A nanobody against an AIG2 family protein from Alicyclobacillus

The surface this nanobody covers is made mostly of beta strands, with aromatic side chains lying beside a run of glutamates. It belongs to the target, an AIG2 family protein from Alicyclobacillus, possibly just one domain of it. All structures and outcomes here are computed predictions, plausible but untested by experiment.

Target sequence: MIYFAYGSCMNERDFRRTCPAAHMLCEDAILFGHRLAFNGYSAHRNGGVANIVPARGHTVHGVLWWVPDREVKRLDRREGAPHVYRRLFVFVRCAGEWEEAETYVLVHPLPYEIAPSDEYARIILGGIVNPTYRRRVEQHIARLREEDIHGTAITA

Starting nanobody: QVQLQESGGGLVQAGGSLRLSCAKSGRTDGISTSGWFRQAPGKEREFVAAIRKKDDRTNYADSVKGRFTILRDKGMNTAYLQMNSLEPEDTAVYYCAAYDRKLNGAPSKQFWGQGTQVTVSS

Predicted starting complex, target first:
């Protein structure tokens, strides 16, 4: 399976806990026409969880993994597929070439975002190699945290 | 080893329809996915639509969802892009793409057509 990770699975140390035999194909792959959103909730993660949503003119950066067939079930289980997240094939750009990949999207996204936990955010940010994109994600998370503190962003 | 030939491009008024065709020849039995990309003047080539052979799953760029439909024949020898409700922003050279997806970290083998011009006038 060629897998596009845009959340905690971008973090190599964290991802290898699930897929130890995975091989990194690309450290900075770009998904066009989408944006990162924290429009799911996980009690296990104690906060908002990453998703991608269609957004014309926007991009999501992530990591391409090759996952051996024997480990694909472990990845599906981690993602709660097909009930929590579902598989979607996408085309991403890496080093000037287009690659077909599988990714995961929320089956039932919320109409609003919830700030990720500090731990989950640190894992995500630690997996981002593009400094401009990392800063953009940092600022996005910071806005969500500020909204949660003031109690104004509970609804979209 | 795989040759792609697009056809069906042309000039159309806004709101009109076109159907693009992509005929594949040569060693086509290894093709796992067929897709359409487009390039407007001064812009990068962008993804439009794709269909997978194994399960007929489709994916569309958000800008074309509900307006464009990708279809294929048996064996992926011909792919089609039905384009409805065309807008001036759809004006581009449209490229057919075919993919022979590799395992074990090897890059996918990519094949491209020569392109067909689609021009949408207001």
């Amino acid at each position: 399976m060629i897998y596009f990770a845009y959340g905690s699975c971008m973090n190599e140390r964290d991802f290898r806990r699930t897929c130890p035999a995975a091989h990194m194909l690309c450290e900075d792959a770009i998904l066009f026409g989408h944006r990162l959103a924290f429009n799911g909730y996980s009690a296990h993660r104690n906060g908002g969880v990453a998703n991608i949503v269609p957004a014309r003119g926007h991009t999501v950066h992530g990591v391409l993994w090759w996952v051996p067939d024997r480990e694909v079930k472990r990845l599906d289980r981690r993602e709660g597929a097909p009930h929590v997240y579902r598989r979607l094939f996408v085309f991403v750009r890496c080093a000037g070439e287009w690659e077909e990949a599988e990714t995961y999207v929320l089956v039932h996204p919320l109409p609003y975002e919830i700030a990720p936990s500090d731990e989950y955010a640190r894992i995500i940010l630690g997996g981002i190699v593009n400094p401009t994109y990392r800063r953009r994600v940092e600022q996005h998370i910071a806005r969500l945290r500020e909204e949660d503190i003031h109690g104004t962003a509970i609804t979209a | 080893q795989v040759q792609l030939q697009e056809s069906g491009g042309g000039l159309v008024q806004a709101g009109g329809s076109l159907r693009l065709s992509c005929a594949k020849s040569g060693r086509t039995d290894g093709i796992s996915t067929s897709g359409w990309f487009r390039q407007a003047p001064g812009k990068e080539r962008e993804f439009v639509a794709a269909i997978r052979k194994k399960d007929d799953r489709t994916n569309y760029a958000d800008s074309v969802k509900g307006r464009f439909t990708i279809l294929r024949d048996k064996g992926m020898n011909t792919a089609y892009l039905q384009m409805n409700s065309l807008e001036p922003e759809d004006t581009a050279v449209y490229y057919c793409a075919a993919y022979d997806r590799k395992l074990n970290g090897a890059p996918s083998k990519q094949f491209w057509g020569q392109g067909t011009q689609v021009t949408v006038s207001s």

Nanobody residues are numbered sequentially along the chain. At the start, its framework residues Phe37, Phe47 and Trp112 lie against the target's Phe91 and Trp98. Of its binding loops, CDR2 covers the target's Phe89, while CDR1 and CDR3 reach the glutamates. Each candidate makes one or two substitutions in the template, the best nanobody so far, and is compared with it.

With Thr58Leu, the predicted interaction with the target is essentially unaffected. This CDR2 position only grazes the target's Phe89, whether it holds threonine or leucine, so the extra hydrophobic bulk seems to find little to bury. The template stays as it is.

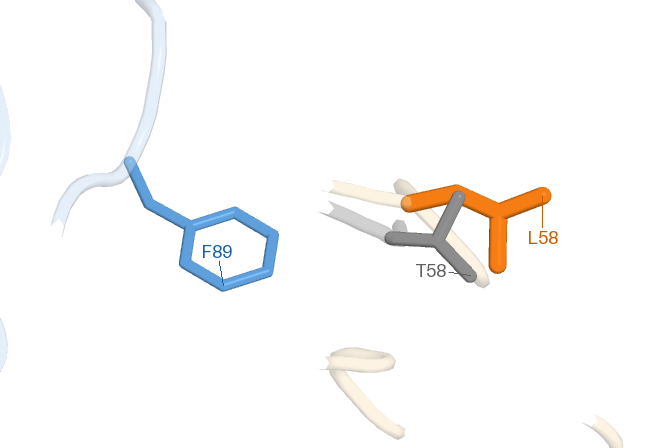
Thr58Leu near the target's Phe89, with the old side chain in gray, the new one in orange and target residues in blue, as in all the close-ups. Dashes in these pictures mark polar contacts in a single prediction; a bond that most other predictions lack is treated as absent in the text.

Versus the template, Ser32Ile+Ser108Leu is predicted to bind worse. In the template, Ser32 of CDR1 brushes the target's Glu100, and Ser108 of CDR3 hydrogen-bonds to its Glu99. The candidate has no reliable docked position. Swapping hydroxyls for greasy side chains beside carboxylates is a plausible cause, though the two substitutions cannot be judged separately.

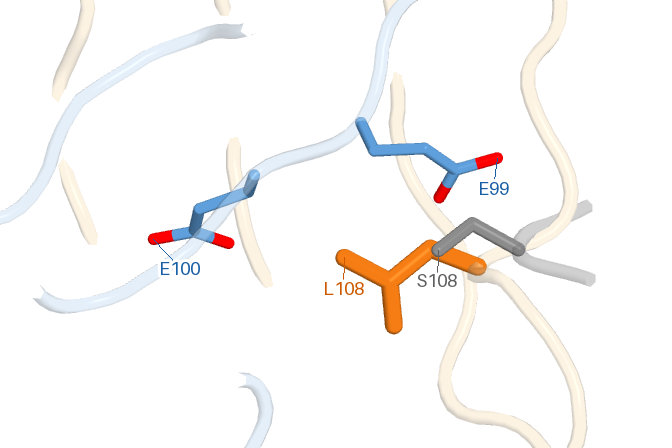
Ser108Leu with the target's Glu99 and Glu100.

When Gln110Lys is set against the template, its predicted binding is superior. The CDR3 glutamine hydrogen-bonds to the target's Glu97 and the backbone of its Trp98. Lysine instead forms salt bridges with Glu97 and Glu99, and positive charge probably suits this acidic stretch. The target's Trp98 also gains packing from the binder's Phe47 and hydrogen bonds involving its Arg45 and Tyr99, while the binder's Asp62 leaves the target's Pro54. This candidate becomes the template.

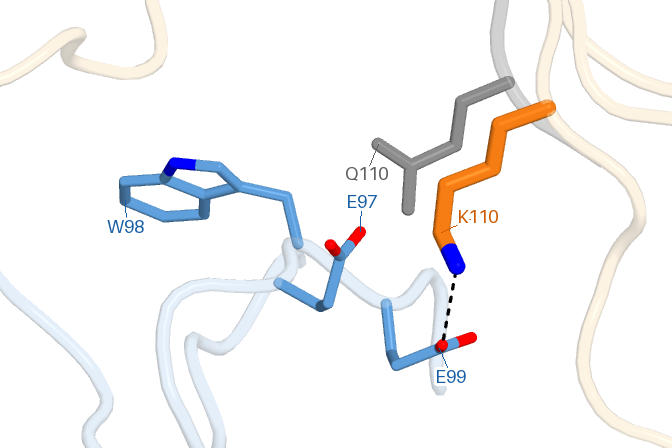
Gln110Lys with the target's Glu97, Trp98 and Glu99.

Arg52Ser is one to drop, with far weaker predicted binding. Arg52 in CDR2 does two jobs, lying against the target's Phe89 and pairing its charge with the target's Glu102. Serine has neither the reach nor the charge, which may be why no dependable complex emerges.

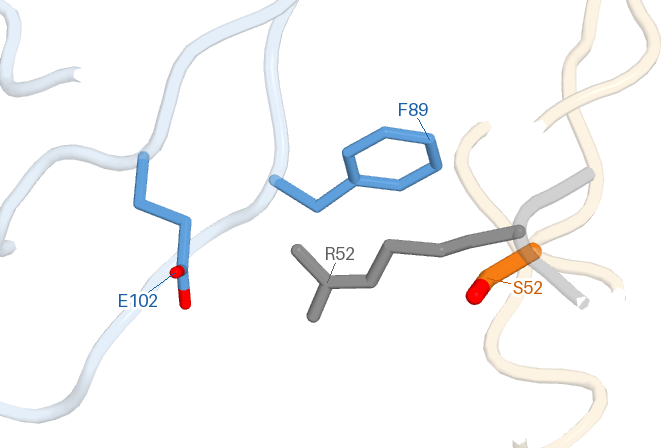
Arg52Ser with the target's Phe89 and Glu102.

Per the model, Arg52Met probably lowers affinity for the target. Methionine keeps the contact with the target's Phe89 but cannot form a salt bridge, and the binder's Arg57 takes over the pairing with the target's Glu102. The loss is smaller than with serine, suggesting that length and charge both count at position 52. The arginine stays.

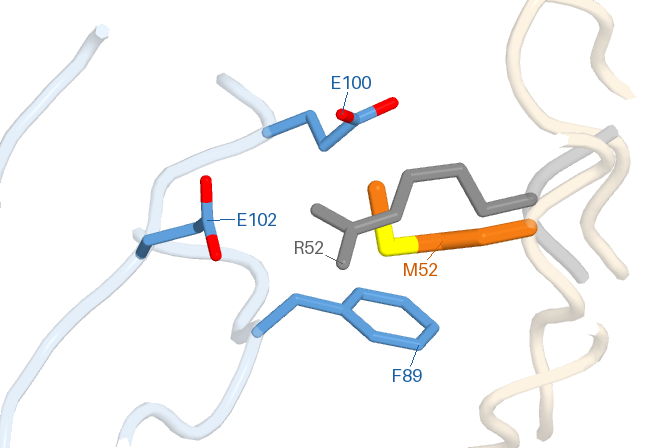
Arg52Met with the target's Phe89, Glu100 and Glu102.

Once Ala50Pro+Arg101Tyr is made, the binder is expected to hold the target far more loosely. The template's Ala50 in CDR2 nestles against the target's Phe89 and Phe91, while its Arg101 in CDR3 only skims the target's Ile2 and Glu100. The candidate's placement is uncertain. Proline may distort the backbone at a close contact, and tyrosine removes a positive charge near an acid; either could be responsible.

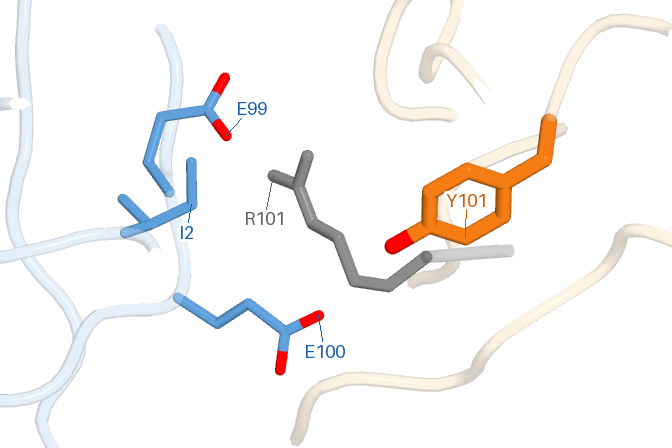
Arg101Tyr, laid onto the template's pose, with the target's Ile2, Glu99 and Glu100.

With Thr33Lys, the modelled interaction suffers badly. Thr33 in CDR1 rests against the target's Phe91 and Glu100 and hydrogen-bonds to that glutamate. Lysine might seem a natural partner for an acid, yet the candidate has no credible binding position. The site probably lacks room for so long a side chain.

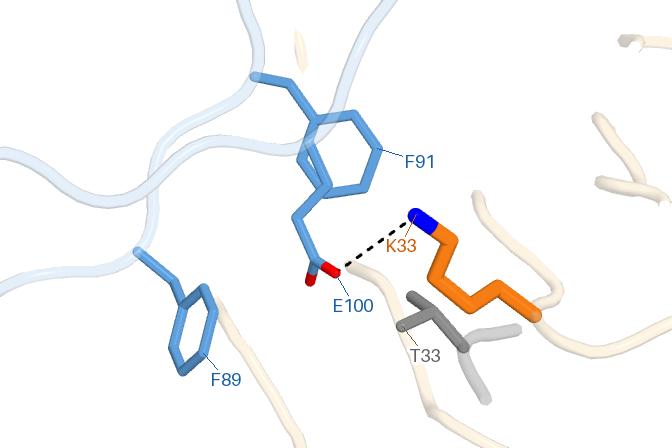
Thr33Lys with the target's Phe89, Phe91 and Glu100.

Compared with the template, Asn59Tyr is predicted to bind far worse. Asn59 in CDR2 lies against the target's Phe89 and hydrogen-bonds to its backbone. Such a bond needs a polar group at just the right distance, which the much larger tyrosine is unlikely to supply. The model cannot place this candidate with any assurance.

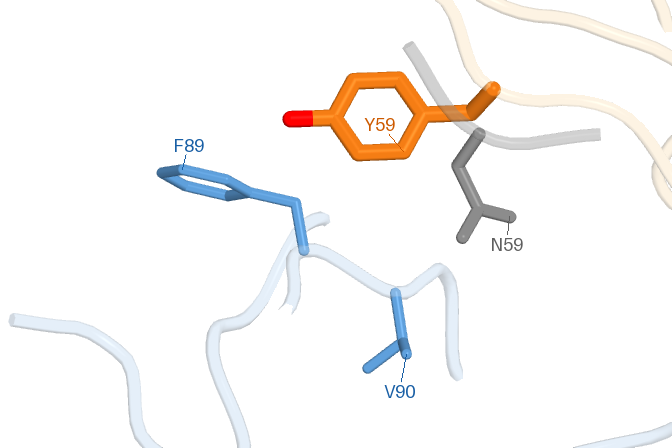
Asn59Tyr with the target's Phe89 and Val90.

Set against the template, Thr33Ala shows far inferior predicted binding. Again there is no trustworthy docked structure, but crowding can hardly explain it. Alanine lacks the hydroxyl that bonds to the target's Glu100 and offers less surface to that residue and to Phe91, so threonine's own contacts appear to matter.

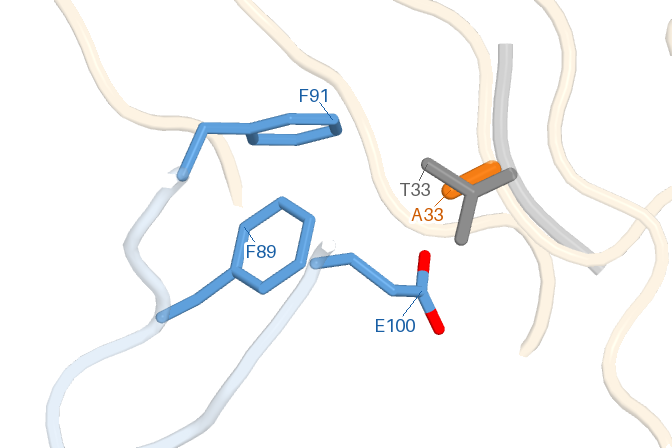
Thr33Ala with the target's Phe89, Phe91 and Glu100.

Thr33Arg+Arg101Phe is discarded, as its computed binding is far weaker. It replaces the threonine touching the target's Phe91 and Glu100, along with the arginine on the fringe of the target's Ile2 and Glu100, and yields no settled complex. Crowding at position 33 would match the lysine result, but the phenylalanine may share the blame.

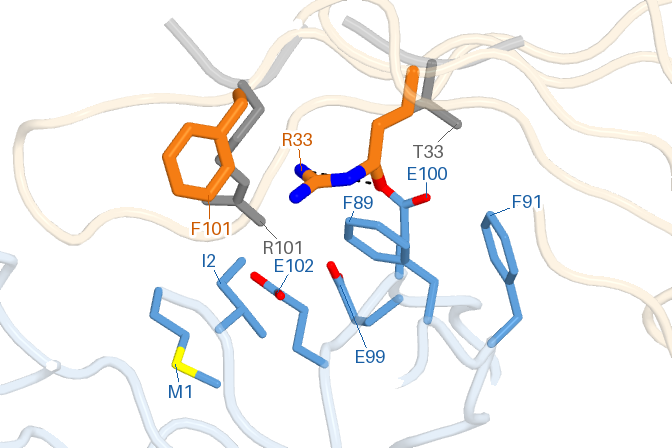
Thr33Arg+Arg101Phe with the target's Met1, Ile2, Phe89, Phe91, Glu99, Glu100 and Glu102.

According to the model, Tyr99Phe+Gly105Asn probably boosts affinity. Both positions are in CDR3. Phenylalanine keeps tyrosine's contact with the target's Phe91 but gives up its packing on Glu100 and its hydrogen bond to the Trp98 backbone. Where glycine scarcely reaches the target's Trp66, asparagine lies against both Trp66 and His23.

Elsewhere, the binder's Lys110 loses its salt bridge to the target's Glu97 and settles against Trp98. The binder's Arg45 no longer bonds to that tryptophan, and its Thr33 leaves the target's Phe91. The new packing may outweigh these losses, but this comparison cannot divide the credit. Both substitutions enter the template.

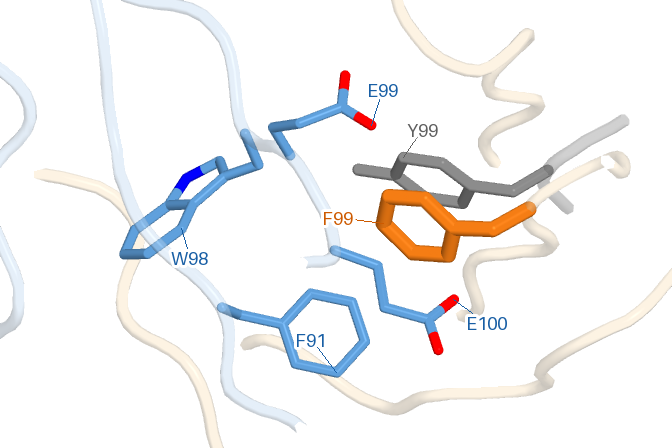
Tyr99Phe with the target's Phe91, Trp98, Glu99 and Glu100.

Once Ser108Asn is made, the binder is expected to grip the target more tightly. Like serine, asparagine hydrogen-bonds to the target's Glu99, with its backbone taking part too, but its longer amide also reaches the backbone of the target's Glu100. That bond probably secures CDR3 along the strand, although the binder's Lys110 loses its packing on the target's Trp98. Asn108 is carried forward.

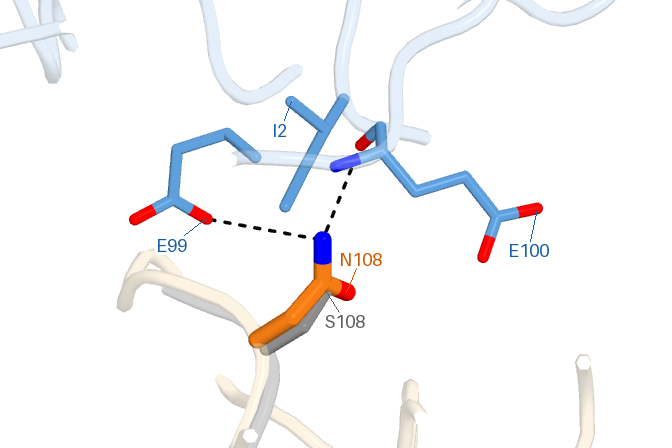
Ser108Asn with the target's Ile2, Glu99 and Glu100.

With Asn105Gly, the predicted interaction suffers. Restoring glycine removes the packing on the target's His23 and Trp66, leaving only glancing contact with Trp66 and Leu25. The binder's Lys110 returns to the target's Trp98, apparently without making up the difference. This reversal isolates position 105 and suggests that asparagine contributes in its own right, so it stays.

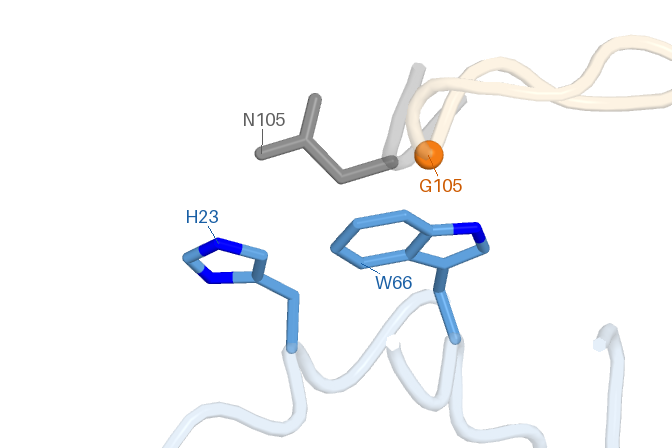
Asn105Gly with the target's His23 and Trp66.

Versus the template, Asn105Gly+Ala106Ser is predicted to bind worse. Glycine again makes only faint contact with the target's His23, Leu25 and Trp66. Next door in CDR3, alanine skims the target's Ile2 and Leu25, and serine skims Ile2 alone. Losing the asparagine could explain the result, and serine offers no evident rescue.

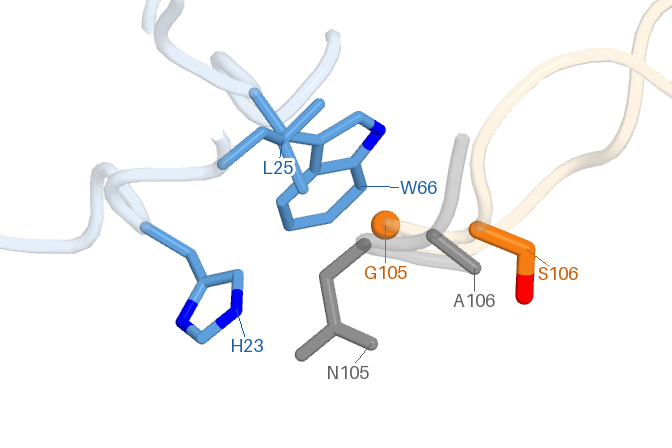
Asn105Gly+Ala106Ser with the target's His23, Leu25 and Trp66.

When Ile51Val is set against the template, their predicted binding is practically indistinguishable. Although this CDR2 position lies between the binder's Ala50 and Arg52, neither side chain makes lasting contact with the target. Trimming a carbon seems to matter little, and the template keeps isoleucine.

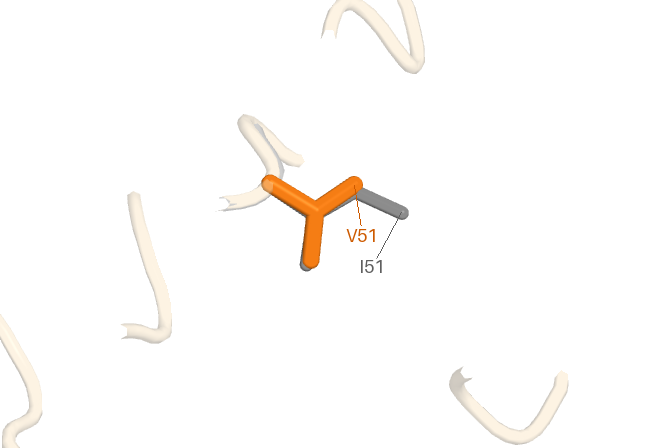
Ile51Val, with no target residue close enough to be drawn.

Thr33Pro+Ala50Met is rejected, with much poorer predicted binding. Proline cannot reproduce threonine's hydrogen bond to the target's Glu100, and methionine adds bulk where alanine already meets the target's Phe89 and Phe91. No convincing complex is found, and either substitution could account for that.

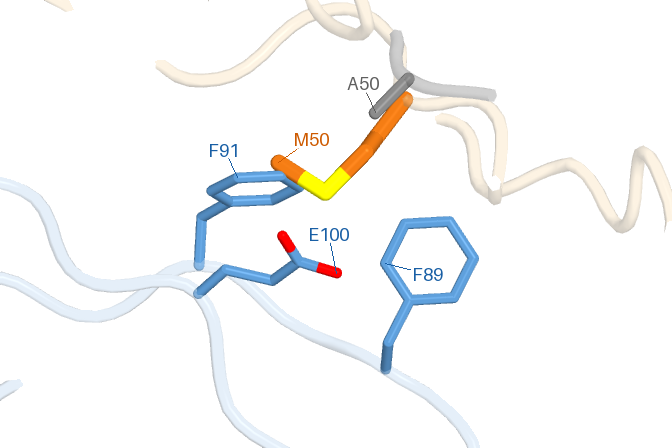
Ala50Met, laid onto the template's pose, with the target's Phe89, Phe91 and Glu100.

Per the model, Phe99Leu probably lowers affinity sharply. Leucine still touches the target's Phe91 and adds contact with Glu100. The binder's Thr33 regains the target's Phe91, and its Lys110 packs and hydrogen-bonds at the target's Trp98. However, the binder's Asn105 leaves the target's His23, and its Asn108 loses the backbone-mediated bonds to the target's Glu99 and Glu100. A flat ring may help hold CDR3 in shape, though the contacts alone do not explain so large a loss. Phenylalanine stays.

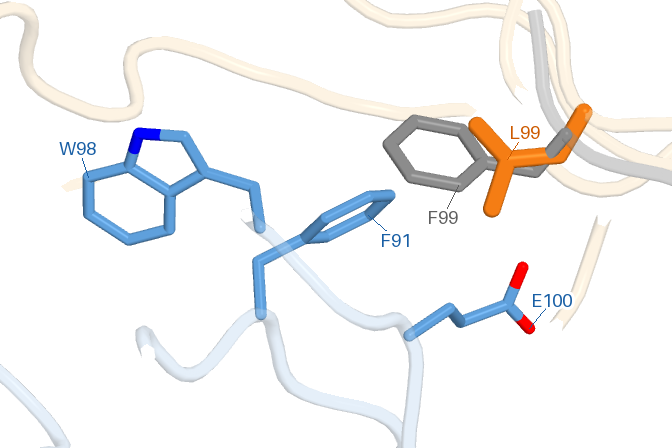
Phe99Leu with the target's Phe91, Trp98 and Glu100.

Once Thr33Ser is made, the binder is expected to grip the target more loosely. Serine preserves the hydrogen bond to the target's Glu100 but, lacking threonine's methyl group, no longer packs against it. The penalty is milder than with alanine or lysine, which suggests that a small hydroxyl-bearing side chain does much of the work and the methyl completes the fit.

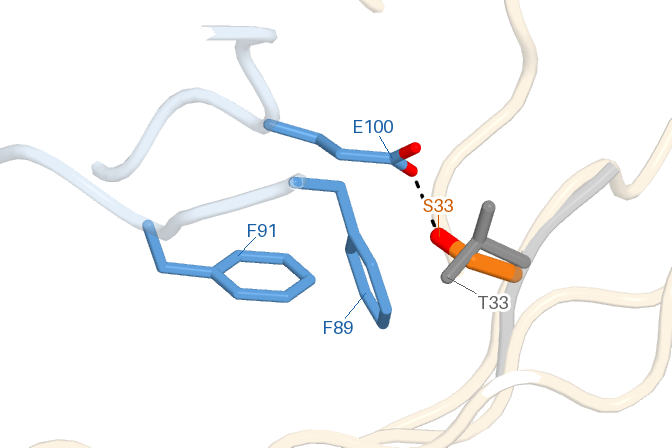
Thr33Ser with the target's Phe89, Phe91 and Glu100.

The best design overall carries Tyr99Phe+Gly105Asn+Ser108Asn+Gln110Lys, all in CDR3. It is predicted to bind far better than the starting nanobody, and its interface is modelled with confidence.

Final nanobody: QVQLQESGGGLVQAGGSLRLSCAKSGRTDGISTSGWFRQAPGKEREFVAAIRKKDDRTNYADSVKGRFTILRDKGMNTAYLQMNSLEPEDTAVYYCAAFDRKLNNAPNKKFWGQGTQVTVSS

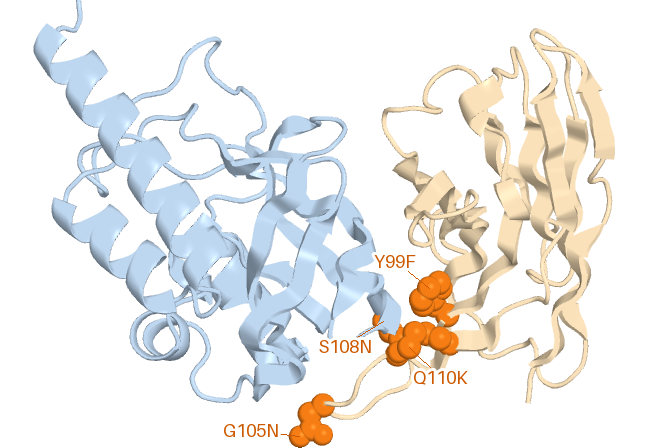
The final complex, with the target in pale blue, the binder in pale orange and the side chains that differ from the start as orange spheres.

On this target, the predictions favor close packing over the aromatic residues Phe89, Phe91 and Trp98. The binder supplies it through Phe37, Phe47 and Trp112, which were never varied, a small Ala50, and an aromatic ring at position 99. Its Asn105 extends the covered surface to the target's His23 and Trp66.

Around that core, the predictions favor polar side chains of the right length. The binder does best with threonine at 33 for the target's Glu100, arginine at 52 for its Phe89 and Glu102, and lysine at 110 for its Glu97 and Glu99. Asparagines at binder positions 59 and 108 reach the target's backbone, while positions 51 and 58 seem indifferent to the substitutions tried.

The predictions argue against replacing the binder's Thr33, removing the charge or length of Arg52, putting tyrosine at 59 or leucine at 99, and returning 105 to glycine. Proline or methionine at 50, aromatics at 101 and greasy residues at 32 and 108 are also suspect, though each was tried only alongside another substitution.